# Substitutions in a minibinder against a bacterial glutathione S-transferase N-terminal domain-containing protein

The binder covers a surface of loops and helices on its target, a bacterial glutathione S-transferase N-terminal domain-containing protein. There, a proline and a tyrosine lie among charged side chains and stretches of exposed backbone.

Target sequence: MKKLLLLSLFACSLFAAEPQRLKLFIKDGCPYCHKVLREMKHSMPTTDIGKNPADRDELEKTGGKAQVPCLFIDGKPLYESDAIIEWLNTHEY

Starting 63-residue minibinder: PSVEYDEFDDWTEEEAIRFFEEFYYDSLENGGDKEDLRYAFNYFAKKYPGNEELKEKFKKMLD

Co-folded model of the target and the binder:
């Protein structure tokens, strides 16, 4: 009983890693946004701030500036296409 | 690199040309793909359909 509970808890811990909450902010026509999108291997929540005024407001207020591309990682902004691409290449999503 | 949303939509033709130059030289240094430049050109060419300087800069950057 106690050994099986310890194995179950240990196994759950190994597989219970919580995925990061991701949201990508882009704008149609932006070549740096296009660069990020071309480098993505998997989909994630993505919004065009030119089409979504509420998402533009979120980007400006929470991110600190209305600049694209920007990747929110657990609500924290990561600006610059090269930094975003490096993150995408070094993390599971 | 990133682009501020409000500046991007309100750019003059001259600002768009300067942006293409900056993106092109950044792409040369960092191994960029000309497909991204073509994507942006297609957007701005619709916005500034009579801009010959933009078209000439774009042509030189591709070839």
């Amino acid at each position: 009983m106690k050994k099986l509970l310890l194995l179950s808890l240990f196994a759950c811990s190994l597989f219970a890693a919580e995925p990061q909450r991701l949201k990508l902010f882009i704008k149609d026509g932006c070549p740096y946004c296009h660069k990020v999108l071309r480098e993505m291997k998997h989909s994630m929540p993505t919004t065009d701030i030119g089409k979504n005024p509420a998402d533009r407001d979120e980007l400006e207020k929470t991110g600190g500036k209305a600049q694209v591309p920007c990747l929110f990682i657990d609500g924290k902004p990561l600006y610059e296409s090269d930094a975003i691409i490096e993150w995408l290449n070094t993390h599971e999503y | 690199p990133s682009v501020e949303y409000d500046e991007f939509d309100d750019w003059t033709e001259e600002e768009a040309i300067r942006f293409f130059e900056e993106f092109y030289y950044d792409s040369l240094e960092n191994g960029g793909d000309k497909e991204d430049l073509r994507y942006a050109f297609n957007y701005f060419a619709k916005k500034y359909p009579g801009n010959e300087e933009l078209k000439e800069k774009f042509k030189k950057m591709l070839d």

All structures and outcomes here are model predictions, and none comes from an experiment. Each candidate is made from the best design so far, called the baseline, and compared with it. Residues belong to the binder unless marked as the target's.

## V3E + F23W

Q: Is the V3E + F23W candidate predicted to outperform the starting baseline at binding?

A: No, it underperforms by far. In the baseline, Val3 of the N-terminal loop forms a backbone hydrogen bond with target Val68, and Phe23 in helix 2 rests against target Pro31 and Tyr32. The candidate cannot be placed reliably, perhaps because added charge or bulk disrupts this nonpolar patch.

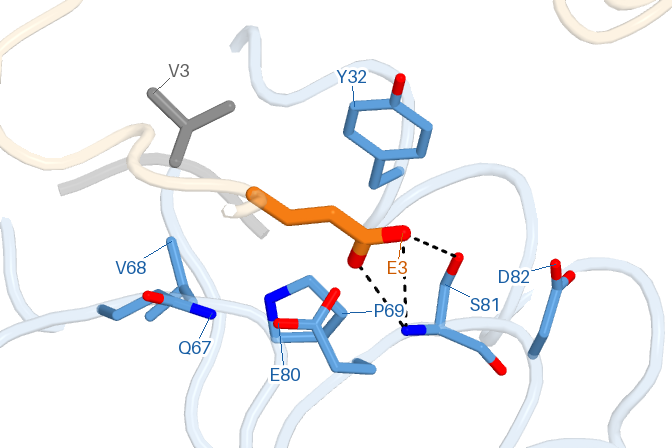
V3E, with the old side chain gray, the new one orange, and target residues including Tyr32 and Val68 blue. Dashes in these pictures mark polar contacts in a single prediction; the discussion ignores those that don't recur across predictions.

## E35V + Y43Q

Q: If we make E35V + Y43Q, do we lose predicted affinity?

A: No, affinity is roughly kept, and the baseline stays. In helix 3, Gln43 still touches target Gly29 but lacks the tyrosine's hydrogen bond to target Lys27. Val35 settles against target Arg38, which may compensate.

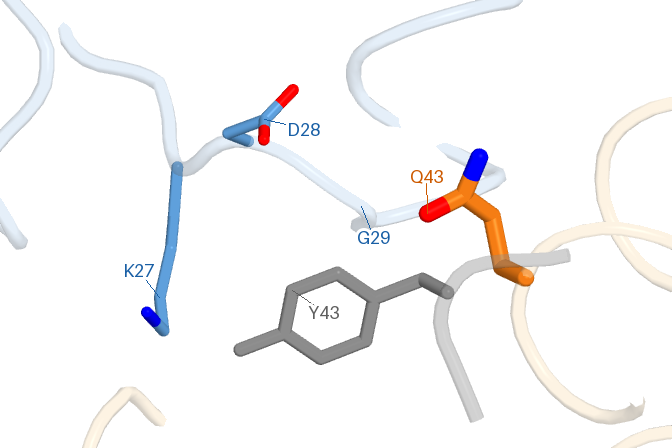
Y43Q beside target Lys27, Asp28 and Gly29.

## E4Y + A40K

Q: Does E4Y + A40K improve modelled recognition of the target?

A: No, recognition worsens greatly. Originally, loop residue Glu4 touches target Gln67, and Ala40 in helix 3 meets target Pro31. No dependable binding mode remains, plausibly because a long, charged lysine suits the proline ring poorly, though Tyr4 may contribute.

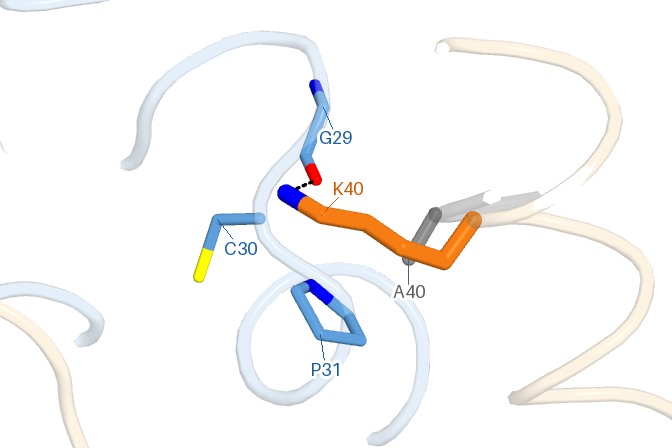
A40K beside target Gly29, Cys30 and Pro31.

## S2G + A40L + K59E

Q: Is S2G + A40L + K59E expected to compromise binding relative to the baseline?

A: No, it is a large improvement and becomes the baseline. Leu40 keeps the contact with target Pro31 and may cover it more fully than alanine. Gly2 gives up a backbone hydrogen bond to target Glu80, while position 59 in helix 4 makes no lasting contact either way. No single substitution can be credited.

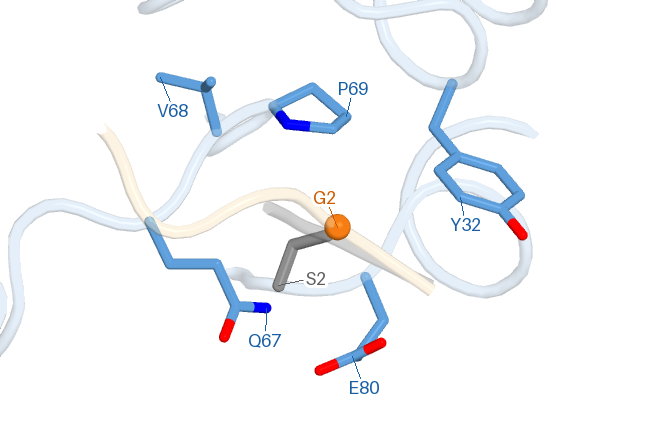
S2G near target Gln67, Val68 and Glu80.

## P1A + F23S

Q: Is predicted binding lower or higher after P1A + F23S?

A: Much lower. Ala1 preserves the backbone hydrogen bonds to target Ser81, but Ser23 only grazes target Tyr32, where phenylalanine covers both that ring and target Pro31. Lost aromatic packing is the likelier cause.

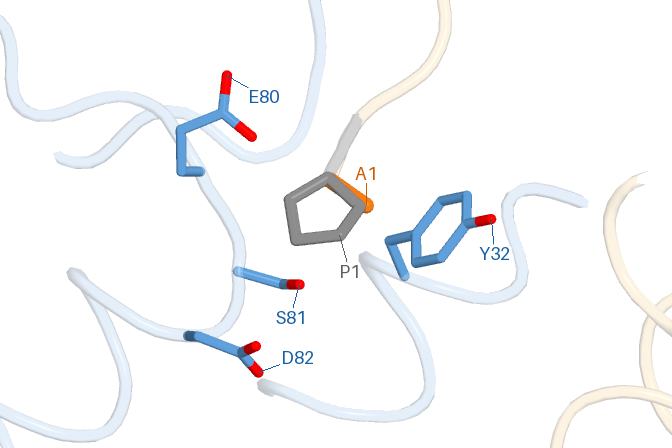
P1A near target Tyr32, Glu80 and Ser81.

## F8L + D26V + L40D

Q: Is F8L + D26V + L40D a gain, a loss or neutral for computed binding?

A: A large loss. In the baseline, Phe8 of helix 1 lies against target Lys27 and Gly29, Asp26 skims target Tyr32, and Leu40 meets target Pro31. The candidate's placement is uncertain. Burying aspartate against proline is probably costly, although all three substitutions could matter.

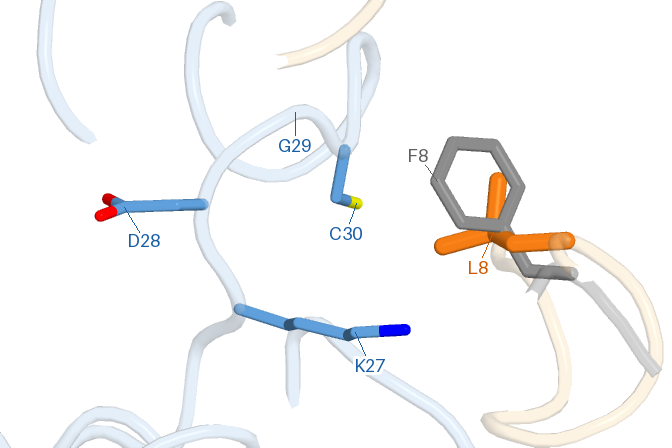
F8L beside target Lys27 through Cys30.

## P1F + Y43Q

Q: Does the P1F + Y43Q candidate outperform the baseline in predicted binding?

A: No, it falls far short. Pro1 normally nestles against target Tyr32 and Asp82, and Tyr43 bonds to target Lys27, but this candidate yields no convincing complex. Since Y43Q is tolerated alongside E35V, suspicion falls on the bulk of Phe1.

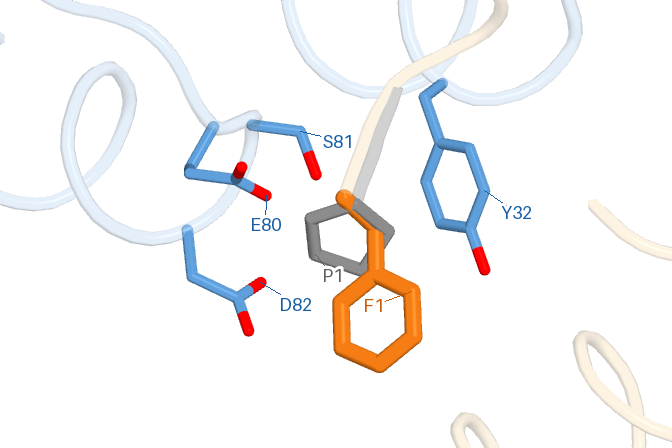
P1F near target Tyr32, Ser81 and Asp82.

## D9E + D26E

Q: If we make D9E + D26E, should we expect to lose affinity?

A: No, we gain predicted affinity, and both substitutions are carried forward. Glu9 in helix 1 keeps the salt bridge to target Lys27. In helix 2, Glu26 lies against target Tyr32 and hydrogen-bonds to it, whereas aspartate hardly reaches it. The extra methylene there may explain the gain.

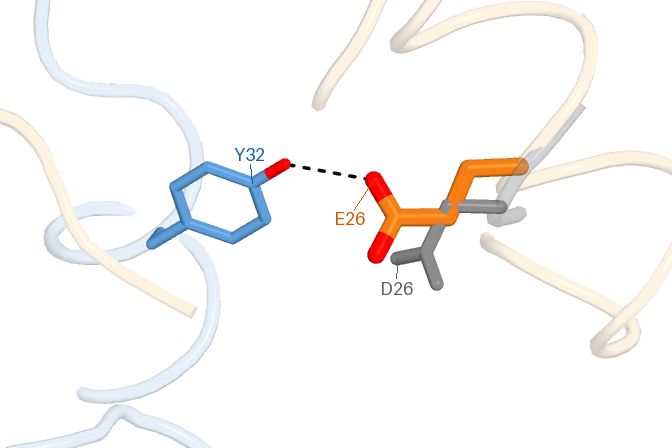
D26E beside target Tyr32.

## E4S + Y39F

Q: Does E4S + Y39F confer better predicted recognition of the target?

A: No, recognition worsens. Phe39 in helix 3 retains much of the ring's packing but, lacking a hydroxyl, loses the hydrogen bonds to target Asp28 and the target Gly29 backbone. Position 4 is marginal before and after, so the hydroxyl probably matters more.

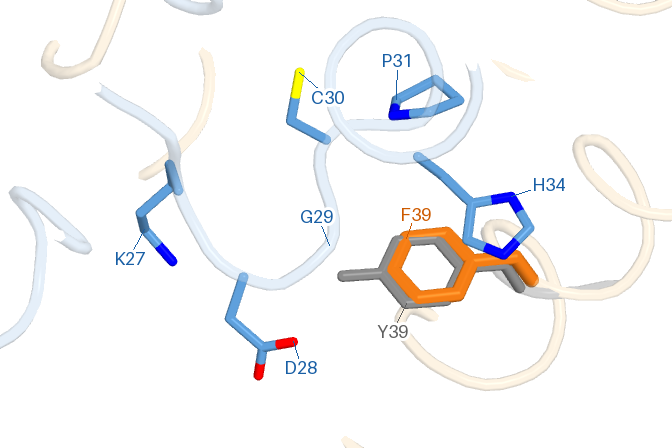
Y39F among target Asp28, Gly29, Pro31 and His34.

## D36K + L40I

Q: Does D36K + L40I compromise modelled binding relative to the baseline?

A: Yes, severely. Asp36 in helix 3 normally hydrogen-bonds to target His34 and pairs with target Arg38, beside target Lys35. The candidate has no reliable docked arrangement. Lysine is probably repelled by this basic patch, and branched Ile40 may also fit target Pro31 less well.

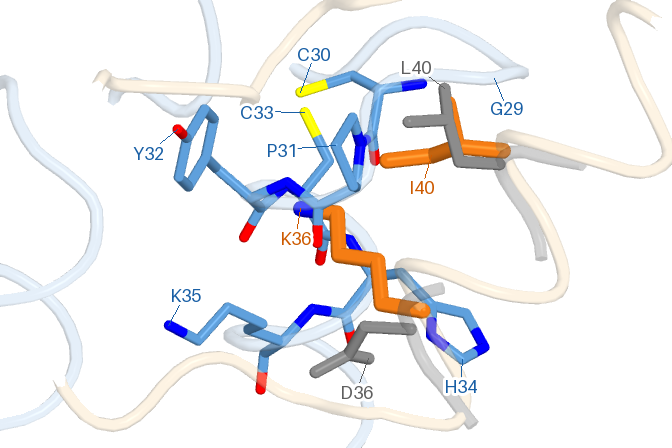
D36K + L40I drawn on the baseline pose, near target Pro31, His34 and Lys35.

## P1G + F41Y

Q: Is computed binding lower or higher after P1G + F41Y?

A: Higher, making this the new baseline. Gly1 sheds proline's packing against target Tyr32 and Asp82, keeps the backbone bonds to target Ser81 and adds one to target Glu80. A flexible terminus may settle more easily. Position 41 in helix 3 stays off the interface, though an indirect effect is possible.

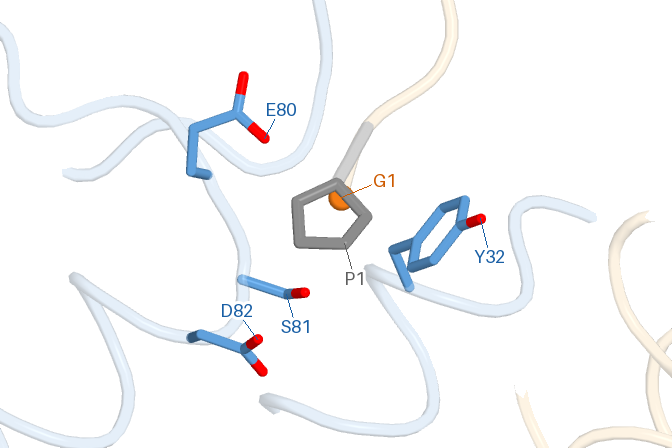
P1G near target Glu80, Ser81 and Asp82.

## F8M + D33H + E35A

Q: Does F8M + D33H + E35A count as gain, loss or neutral for predicted binding?

A: Loss. Loop residue Asp33 and nearby Glu35 both form salt bridges with target Arg38, which histidine and alanine do not preserve. Met8 still lies against target Lys27 and Gly29, but Tyr43 loses its bond to that lysine. Weaker charge pairing is one plausible cause.

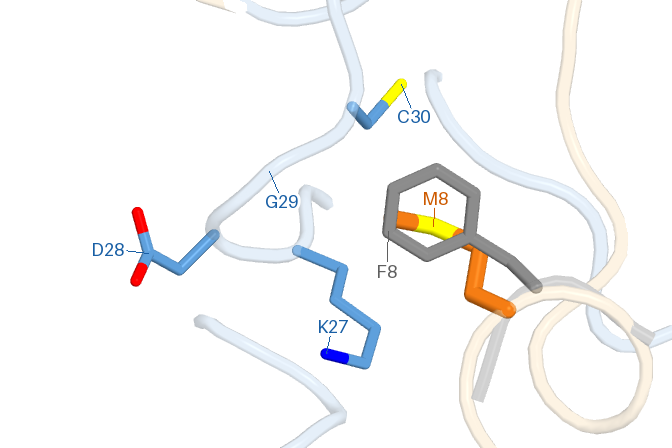
F8M beside target Lys27, Gly29 and Cys30.

## F8M + D33H

Q: Is the F8M + D33H candidate expected to bind better than the baseline?

A: No, it underperforms. His33 touches target Arg38 without a salt bridge, and Met8 trades contact with target Lys27 for target Cys30. Tyr43 again loses its hydrogen bond. Keeping Glu35 is not enough to prevent the decline.

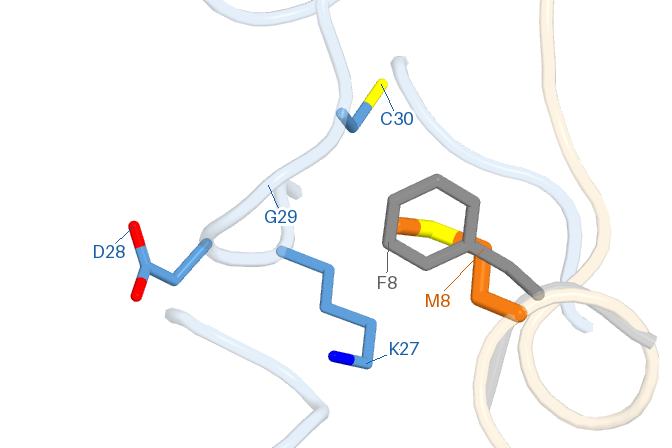
F8M alongside target Lys27 through Cys30.

## G1A + G2A + F19L

Q: If we make G1A + G2A + F19L, do we lose modelled affinity?

A: Yes, it falls sharply. Ala1 and Ala2 add packing against target Tyr32 and Gln67, respectively. In helix 2, however, Leu19 loses phenylalanine's hold on target Pro31 and Tyr32. The missing ring is a likely cause, though a stiffer terminus may also hurt.

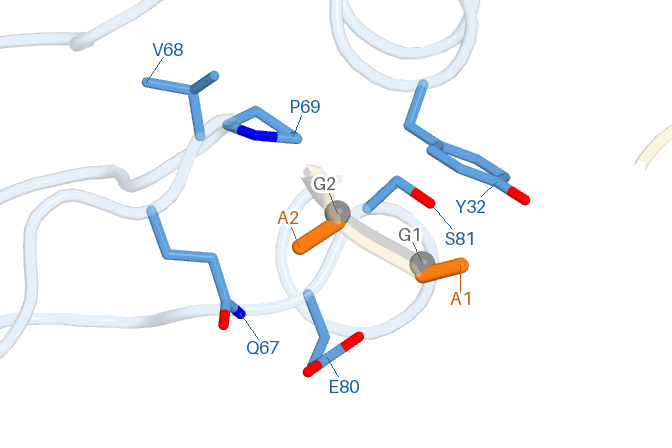
G1A + G2A near target Tyr32, Gln67, Glu80 and Ser81.

## F8M + E35A

Q: Is F8M + E35A predicted to improve recognition of the target?

A: No, recognition worsens. Ala35 forfeits the salt bridge to target Arg38, and Tyr43 loses its hydrogen bond, although Met8 keeps phenylalanine's partners. Every candidate containing F8M declines, suggesting that the ring is useful, but this substitution is never tested alone.

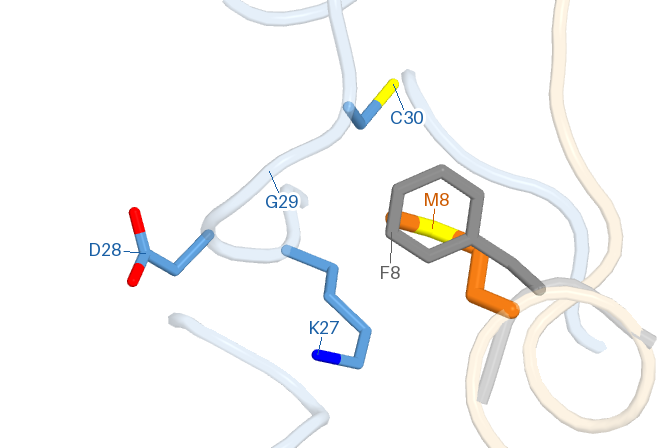
F8M near target Lys27, Asp28 and Gly29.

## G1P + L40M

Q: Does G1P + L40M compromise predicted binding relative to the baseline?

A: Yes, greatly. Pro1 regains contact with target Tyr32 but loses the bond to target Glu80. Met40 still meets target Pro31, while Tyr39 slips off that proline and Phe19 off target Tyr32. The drop exceeds the earlier gain with P1G + F41Y, hinting that methionine disturbs neighboring packing.

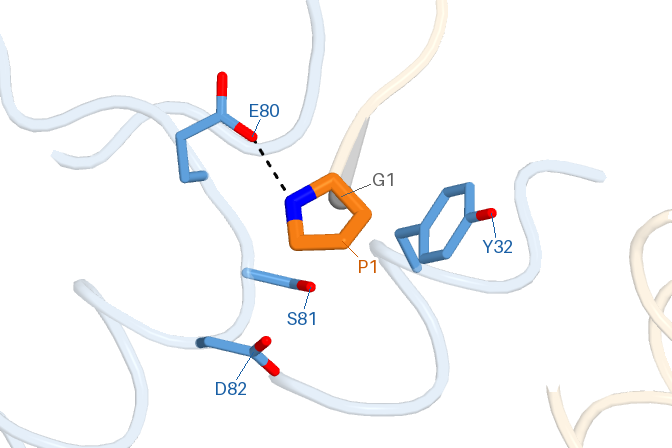
G1P near target Tyr32, Glu80 and Ser81.

## The resulting design

The best design carries P1G + S2G + D9E + D26E + A40L + F41Y + K59E. It is predicted to bind far better than the start, with a confidently modelled interface.

Final sequence: GGVEYDEFEDWTEEEAIRFFEEFYYESLENGGDKEDLRYLYNYFAKKYPGNEELKEKFEKMLD

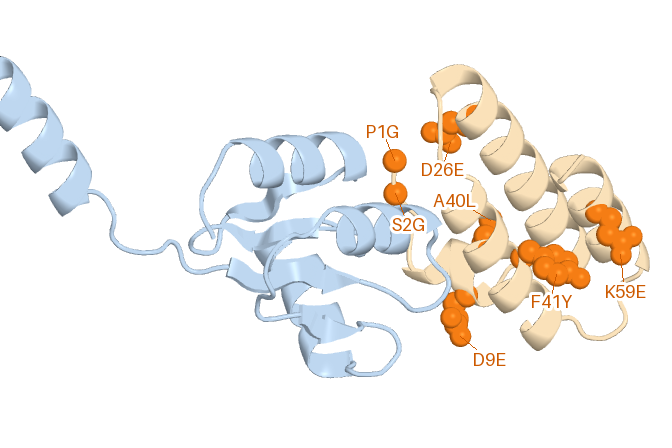
The whole final complex, with the target pale blue, the binder pale orange and side chains that differ from the start as orange spheres.

## What this target wants from a binder

Because the substitutions come in groups, preferences at single positions are inferences. Around target Pro31 and Tyr32, the predictions favor nonpolar cover from Val3, Phe19, Phe23 and Leu40, with Glu26 long enough to hydrogen-bond to the tyrosine. They also favor a small, flexible N-terminus, with the backbones of Gly1, Val3 and Tyr5 bonding to target Ser81, Val68 and Ala66, respectively.

Along the target loop from Lys27 to Cys30, the preferred partners are aromatic Phe8, acidic Glu9 and Tyr39 with its hydroxyl, while Tyr43 appears more replaceable. Target Arg38 is best matched by acidic side chains at binder positions 33, 35 and 36, although valine at 35 is tolerated in one candidate.

The predictions argue against charge at positions 3 or 40, methionine at 40, lysine at 36, bulk at 1, and replacing the phenylalanines at 8, 19 or 23.